# Substitutions in a minibinder against an S1 motif domain-containing protein

The target is an S1 motif domain-containing protein from Actinomycetes.

Target sequence: MNILLHQEIDVTVVAIRPWGLEVEAQDGTQGLIDKTKDPAWRSSDRVAIVGDILHAVVIDDERDPIRLSALDVDLNIARMKRSAKDC

Starting binder sequence: NSPREIGREAARELKGDIDRIWRILSEDLARALAKAKSKAEKNELRRKGMQFFVSNNEDAFRRRFPQYGKEELREFSKEMEKVFEARFKEIQ

Predicted starting complex, target first:
């Protein structure tokens, strides 16, 4: 499975860090949801738990670990980008 | 203006973003530092905290000042490293 920019994937939280959530995709790919890209971190609802499955979108596939976002705005941008390519 | 002057001016113009990015990081970073059991753990927290702070401020710089290139960004990033170091000392 190739994980590419703008793809939506489910990831599992493997560590909670001051800078964000370390996550792992189904194929073992390591990722980071930066704290500014996690809506739960920006609200009083701080509910991330190790083992949680989050729906996220790849926003940077050239870094190690790859970077993802759980923000609705980033999900919507990715959906628009993928739809434009289907034309 | 020189890249150094541009980087320093950008730090003044982006003070709101810089303060906001620090607020997002600082409480959790301070708590983690208080729980750290070794110098190695504290060094890793510092390194990763710096990485978070600088990269998010670089993103703010690129959004606000798309006309500037790598040289200006590099000088701005040096200013962000200095800001992080000063703020980090206050919370450890």
């Amino acid at each position: 499975m190739n994980i590419l920019l703008h793809q939506e994937i489910d990831v599992t939280v493997v560590a909670i860090r001051p800078w964000g959530l370390e996550v792992e995709a189904q194929d073992g790919t390591q990722g980071l949801i930066d704290k500014t890209k996690d809506p739960a971190w920006r609200s009083s609802d701080r509910v991330a738990i190790v083992g949680d499955i989050l729906h996220a979108v790849v926003i940077d596939d050239e870094r190690d670990p790859i970077r993802l976002s759980a923000l609705d705005v980033d999900l919507n941008i990715a959906r628009m980008k993928r739809s434009a390519k289907d034309c | 203006n020189s890249p150094r002057e541009i980087g320093r001016e950008a730090a003044r113009e982006l003070k709101g973003d810089i303060d906001r990015i620090w607020r997002i990081l600082s409480e959790d970073l301070a708590r983690a530092l208080a729980k750290a059991k070794s110098k190695a753990e504290k060094n890793e927290l510092r390194r990763k905290g710096m990485q978070f702070f600088v990269s998010n401020n670089e993103d703010a710089f690129r959004r606000r000042f798309p006309q500037y290139g790598k040289e200006e960004l590099r000088e701005f990033s040096k200013e962000m490293e200095k800001v992080f170091e000063a703020r980090f000392k206050e919370i450890q």

Nothing here was measured: the structures and the outcomes are all computational predictions.

## 1. Position 51

The first variant puts methionine in place of Gln51 on the binder's second helix, and it ranks far lower than the start. The glutamine has no stable contact with the target, and with methionine the complex is no longer placed reliably. The contacts do not explain the loss.

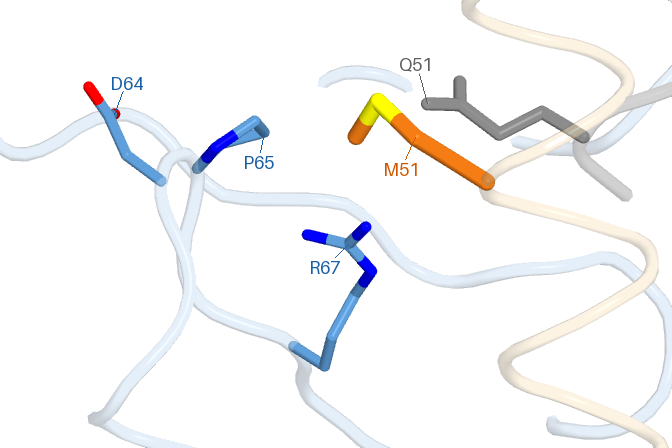
Methionine (orange) in place of binder Gln51 (gray), with target Asp64, Pro65 and Arg67 in blue. In every panel, a dashed line is a polar contact in that particular model; the text goes by what most predictions agree on, which may be fewer bonds.

## 2. Position 52

With leucine in place of Phe52, computed binding goes down sharply. The phenyl ring on helix 2 lies against target Trp19, Asp34, Lys35 and Thr36, whereas the variant has no dependable binding mode. Leucine is still hydrophobic, but probably cannot cover this patch as a broad, flat ring does.

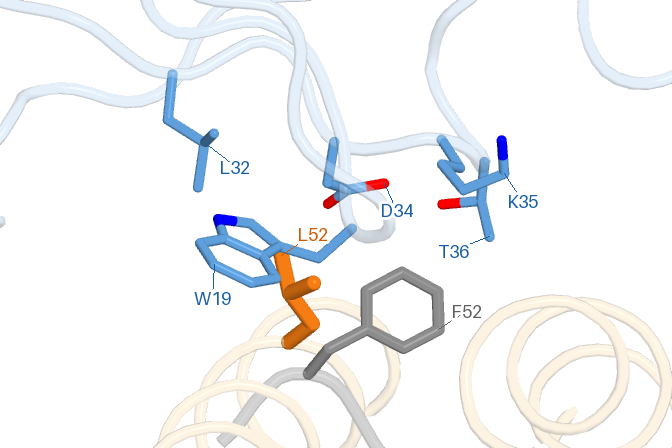
Leucine in place of binder Phe52, with target Trp19, Leu32, Asp34, Lys35 and Thr36.

## 3. Position 32

Leucine in place of Ala32, on helix 1, is predicted to be strongly deleterious. The alanine only grazes target Pro18, and the variant yields no trustworthy complex. A light contact need not mean spare room, and the larger side chain may simply not fit.

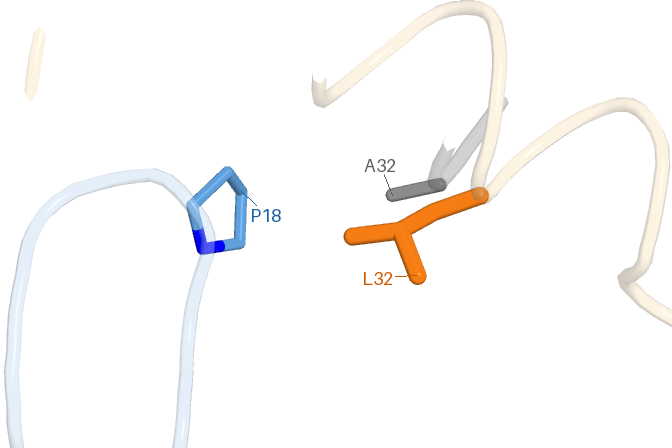
Leucine in place of binder Ala32, with target Pro18.

## 4. Positions 25, 48 and 52

This variant combines isoleucine in place of Leu25, glycine in place of Lys48 and methionine in place of Phe52. It ranks far lower than the start. Originally, Leu25 rests on target Pro18, while Lys48 and Phe52 both meet target Trp19. The new arrangement is too uncertain to read, and no single substitution can take the blame.

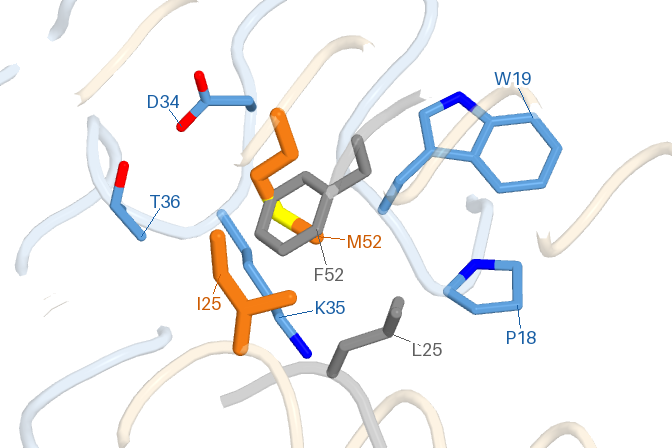
Methionine in place of binder Phe52 and isoleucine in place of Leu25, with target Pro18, Trp19, Asp34, Lys35 and Thr36.

## 5. Position 62

Predicted affinity is higher with lysine in place of Arg62, on helix 2. Neither side chain keeps a persistent contact with the target in this comparison, and the charge is unchanged, so the interface offers no clear reason. Lys62 is carried forward in the best design so far.

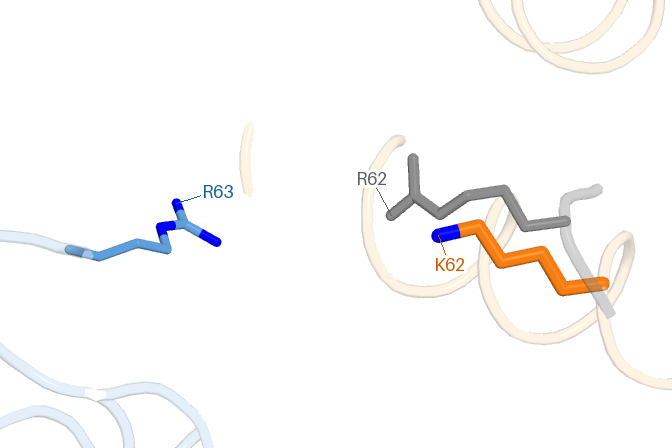
Lysine in place of binder Arg62, with target Arg63.

## 6. Position 51

Methionine in place of Gln51, now alongside Lys62, ranks far lower than the best design so far. Here the glutamine brushes target Arg63 and Arg67, and the methionine variant cannot be positioned with any certainty. Such faint contacts hardly account for so large a drop in this background.

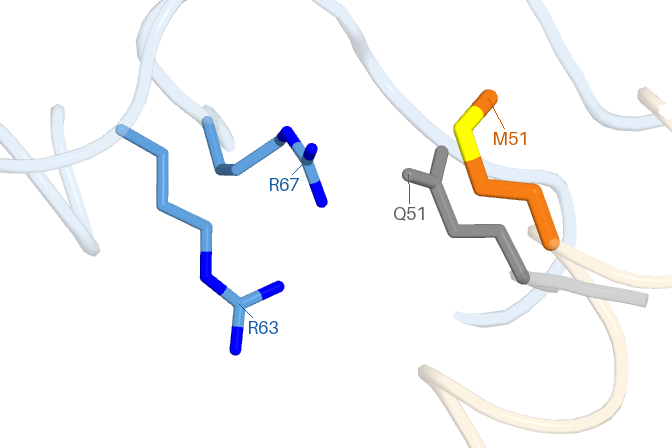
Methionine in place of binder Gln51, with target Arg63 and Arg67.

## 7. Positions 25, 49 and 52

Tyrosine in place of Leu25, valine in place of Gly49 and asparagine in place of Phe52 together send computed binding far down. All three original residues touch target Trp19, the glycine only lightly, and Leu25 also meets target Pro18. No reliable complex remains. Added bulk at two positions and a small polar group at the third could each disturb this packing, but their effects cannot be separated.

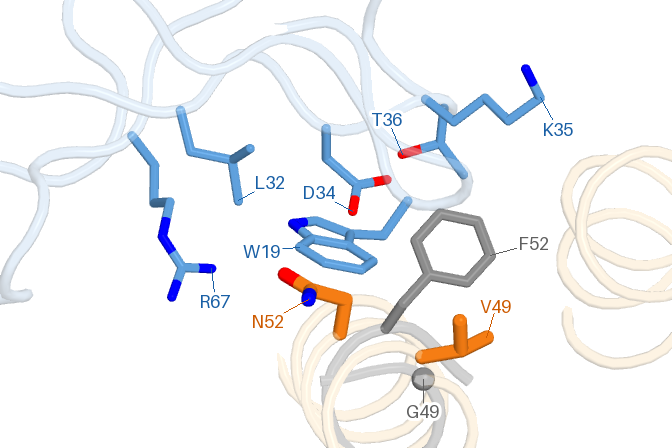
Asparagine in place of binder Phe52 and valine in place of Gly49, with target residues including Trp19, Asp34, Lys35 and Thr36.

## 8. Position 49

Isoleucine in place of Gly49 is predicted to be deleterious. It packs against target Trp19, which the glycine hardly reaches, but the binder shifts. Binder Leu25 leaves target Pro18 and Trp19, and binder Asp28 also leaves Pro18. In exchange, binder Ile24 and Leu25 meet target Thr36, and binder Glu27 gains a backbone hydrogen bond with target Lys35. The isoleucine seems to act as a wedge, displacing better contacts than it creates.

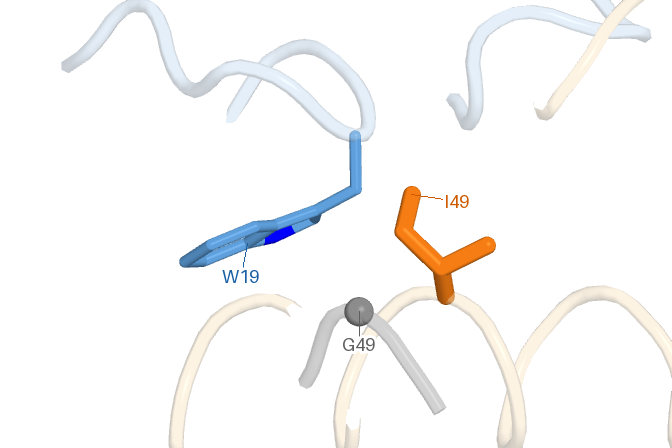
Isoleucine in place of binder Gly49, with target Trp19.

## 9. Position 48

On its own, glycine in place of Lys48 ranks higher and joins the best design so far. The lysine lies against target Trp19, and glycine gives up most of that contact. Elsewhere, binder Leu45 picks up target Pro18 and binder Ser55 hydrogen-bonds to target Arg67. Less favorably, binder Leu25 loses Pro18 and binder Glu44 approaches the like-charged target Glu22. Removing the long side chain may let helix 2 settle better overall.

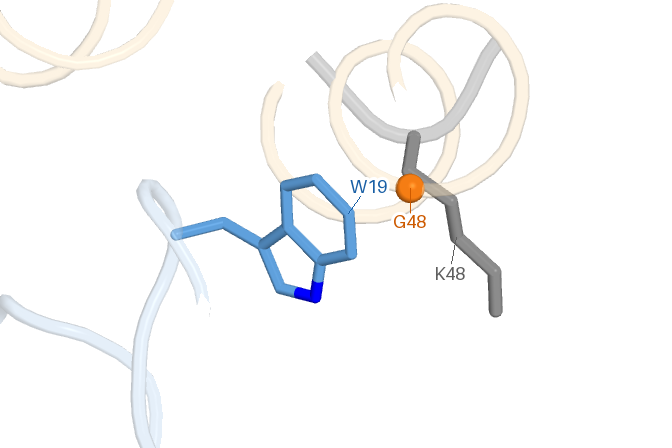
Glycine in place of binder Lys48, with target Trp19.

## 10. Position 24

With alanine in place of Ile24, on helix 1, predicted affinity is lower. The backbone hydrogen bond with target Lys35 survives, but the isoleucine's packing against target Lys35 and Thr36 is gone. The side chain therefore appears to matter in its own right, presumably by covering nonpolar parts of those residues that a methyl group cannot reach.

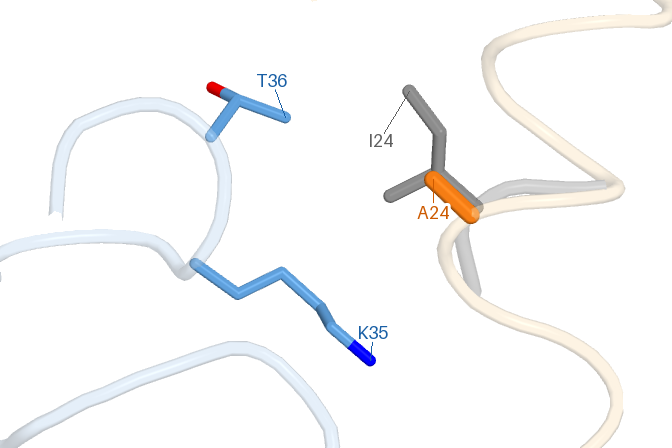
Alanine in place of binder Ile24, with target Lys35 and Thr36.

## 11. Position 28

Arginine in place of Asp28 takes computed binding down. The aspartate touches target Pro18 and forms a salt bridge with target Lys35. Arginine keeps the proline contact and adds packing against target Lys35 and Trp41, but sets a positive charge beside the lysine. Binder Ile24 also loses its backbone hydrogen bond there. The extra packing apparently cannot pay for turning an attraction into a repulsion.

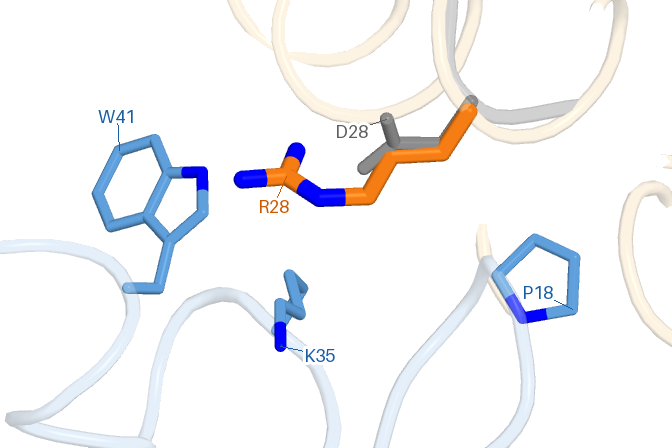
Arginine in place of binder Asp28, with target Pro18, Lys35 and Trp41.

## 12. Positions 39, 51 and 55

Helix 2 receives glutamine in place of Lys39, methionine in place of Gln51 and glutamate in place of Ser55. The combination is predicted to be beneficial, and all three are carried forward.

Ser55 touches target Arg63 and hydrogen-bonds to target Arg67, whereas Glu55 forms salt bridges with both. Gln51 only skims the target, whereas Met51 lies against its hydrophobic Trp19 and Leu32. Position 39 has no lasting contact either way, and the unfavorable approach of binder Glu44 to target Glu22 disappears.

Methionine at 51 ranks far lower in variants 1 and 6, so its effect seems to depend on its neighbors. Gly48 may give it room beside Trp19, although no substitution here can be credited individually.

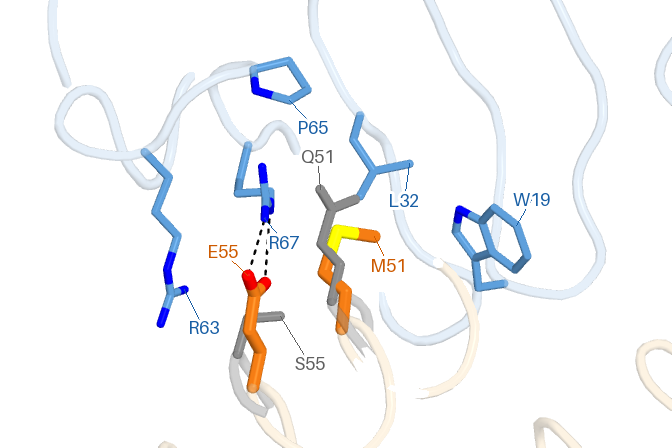
Glutamate in place of binder Ser55 and methionine in place of Gln51, with target Trp19, Leu32, Arg63, Pro65 and Arg67.

## 13. Positions 20, 48 and 70

A variant with glutamate in place of Arg20, lysine in place of Gly48 and arginine in place of Lys70 ranks lower. Glu20 removes a positive charge near target Arg42 without forming a stable contact, and position 70, on helix 3, engages the target in neither form. Lys48 returns to target Trp19 while binder Met51 loses it, which hints at competition for the ring, though this variant alone cannot establish the cause.

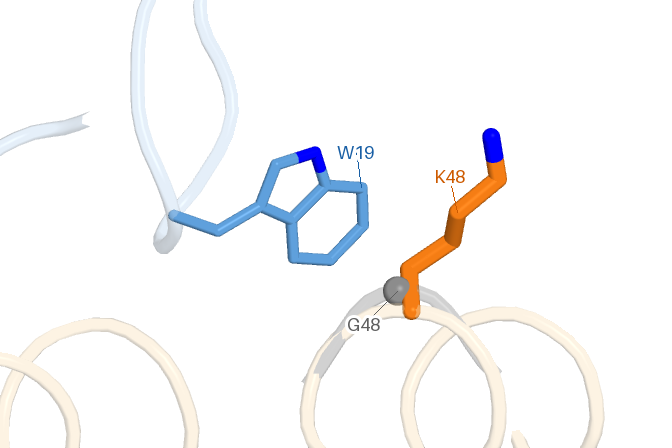
Lysine in place of binder Gly48, with target Trp19.

## 14. Position 48

When lysine in place of Gly48 is the only substitution, predicted affinity is far lower. Again the lysine takes target Trp19 and binder Met51 loses it. Binder Leu25 gains target Pro18 and binder Phe52 gains target Lys35, without making up the difference. This supports the idea that a long side chain at 48 obstructs better packing. The milder loss in variant 13 suggests that Glu20, Arg70 or both offset part of the cost.

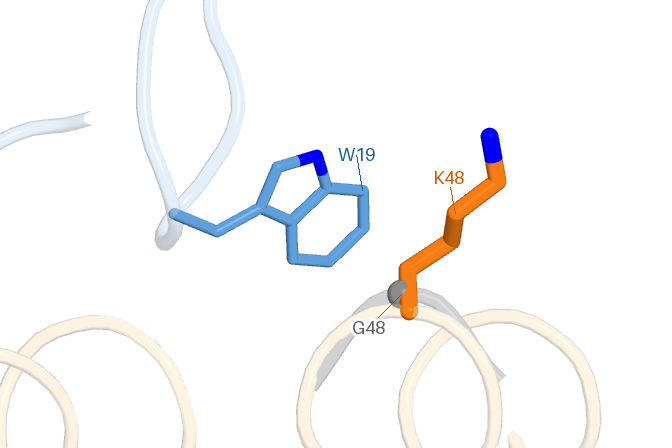
Lysine in place of binder Gly48, shown with target Trp19.

## 15. Position 52

Methionine in place of Phe52 lowers computed binding. It still reaches target Trp19 and Asp34 but not Thr36, which binder Ile24 now touches. Binder Leu45 and Met51 both lose Trp19 as well. Taken with the leucine result, this suggests that the rigid aromatic ring both covers the patch and helps keep its neighbors seated.

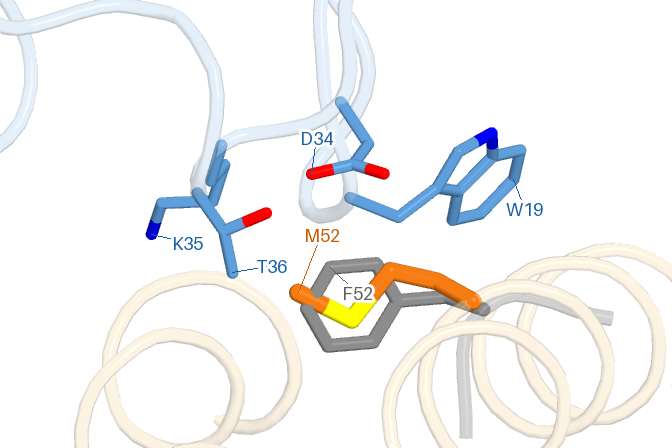
Methionine in place of binder Phe52, with target Trp19, Asp34, Lys35 and Thr36.

## 16. Positions 24, 51 and 58

Proline in place of Ile24, isoleucine in place of Met51 and aspartate in place of Glu58 are together predicted to be strongly deleterious. Pro24 touches target Trp41 but gives up the packing and backbone hydrogen bond with target Lys35, and proline also tends to distort helices. The branched Ile51 loses target Trp19 and Leu32 and only grazes Arg67. The shorter Asp58 loses the salt bridge to target Arg63. Binder Phe52 does gain contact with Lys35, but any of these losses could outweigh that.

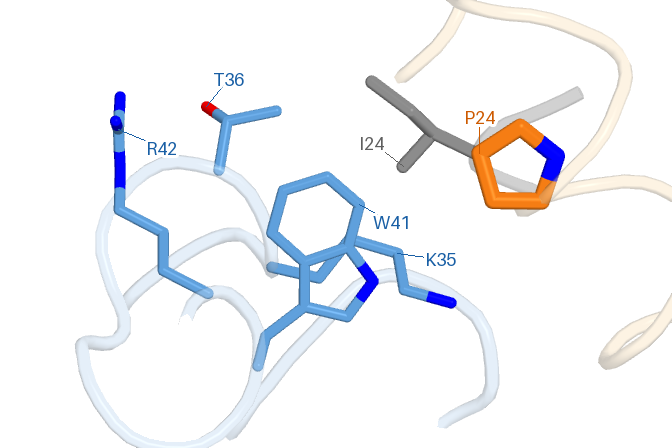
Proline in place of binder Ile24, with target Lys35, Thr36, Trp41 and Arg42.

## The best design and what the predictions favor

Variant 12 is the best overall, ranking far higher than the start with a confidently predicted interface. It differs from the start by Gln39, Gly48, Met51, Glu55 and Lys62.

Final binder sequence: NSPREIGREAARELKGDIDRIWRILSEDLARALAKAKSQAEKNELRRGGMMFFVENNEDAFKRRFPQYGKEELREFSKEMEKVFEARFKEIQ

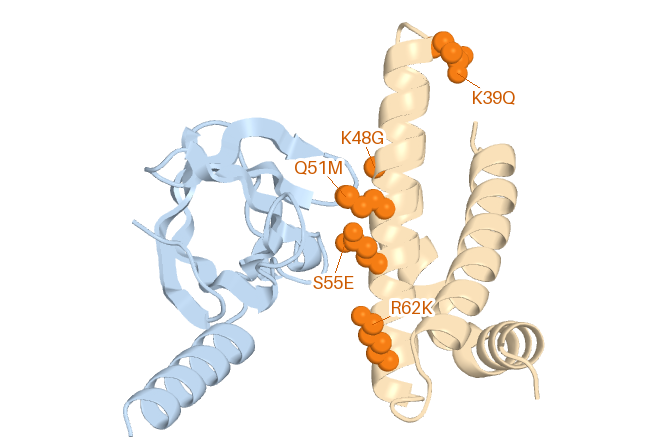
The whole final complex, with the target in pale blue, the binder in pale orange and the side chains that differ from the start as orange spheres.

The predictions favor a close hydrophobic fit around target Pro18 and Trp19, supplied by binder Leu25, Leu29, Leu45, Met51 and Phe52. Position 52 does best with its aromatic ring. Small residues matter too: glycine is preferred at 48 and 49, and alanine over leucine at 32. The flexible Met51 reaches target Trp19 and Leu32, but is favored only in a combination that includes Gly48 and Glu55.

Around that core, the models favor acidic side chains facing the target's basic ones. Binder Asp28 pairs with target Lys35, which the bulky, nonpolar binder Ile24 also holds. Binder Glu55 bridges target Arg63 and Arg67, and binder Glu58 reaches Arg63, though neither glutamate is tested alone. The polar binder Asn56 adds a hydrogen bond to target Asp34.

The predictions disfavor added bulk at binder positions 32, 48 and 49, a positive charge at 28, a trimmed side chain at 24 and loss of the ring at 52. On this target, a new contact tends to lower predicted affinity when it displaces established packing or breaks a charge pair.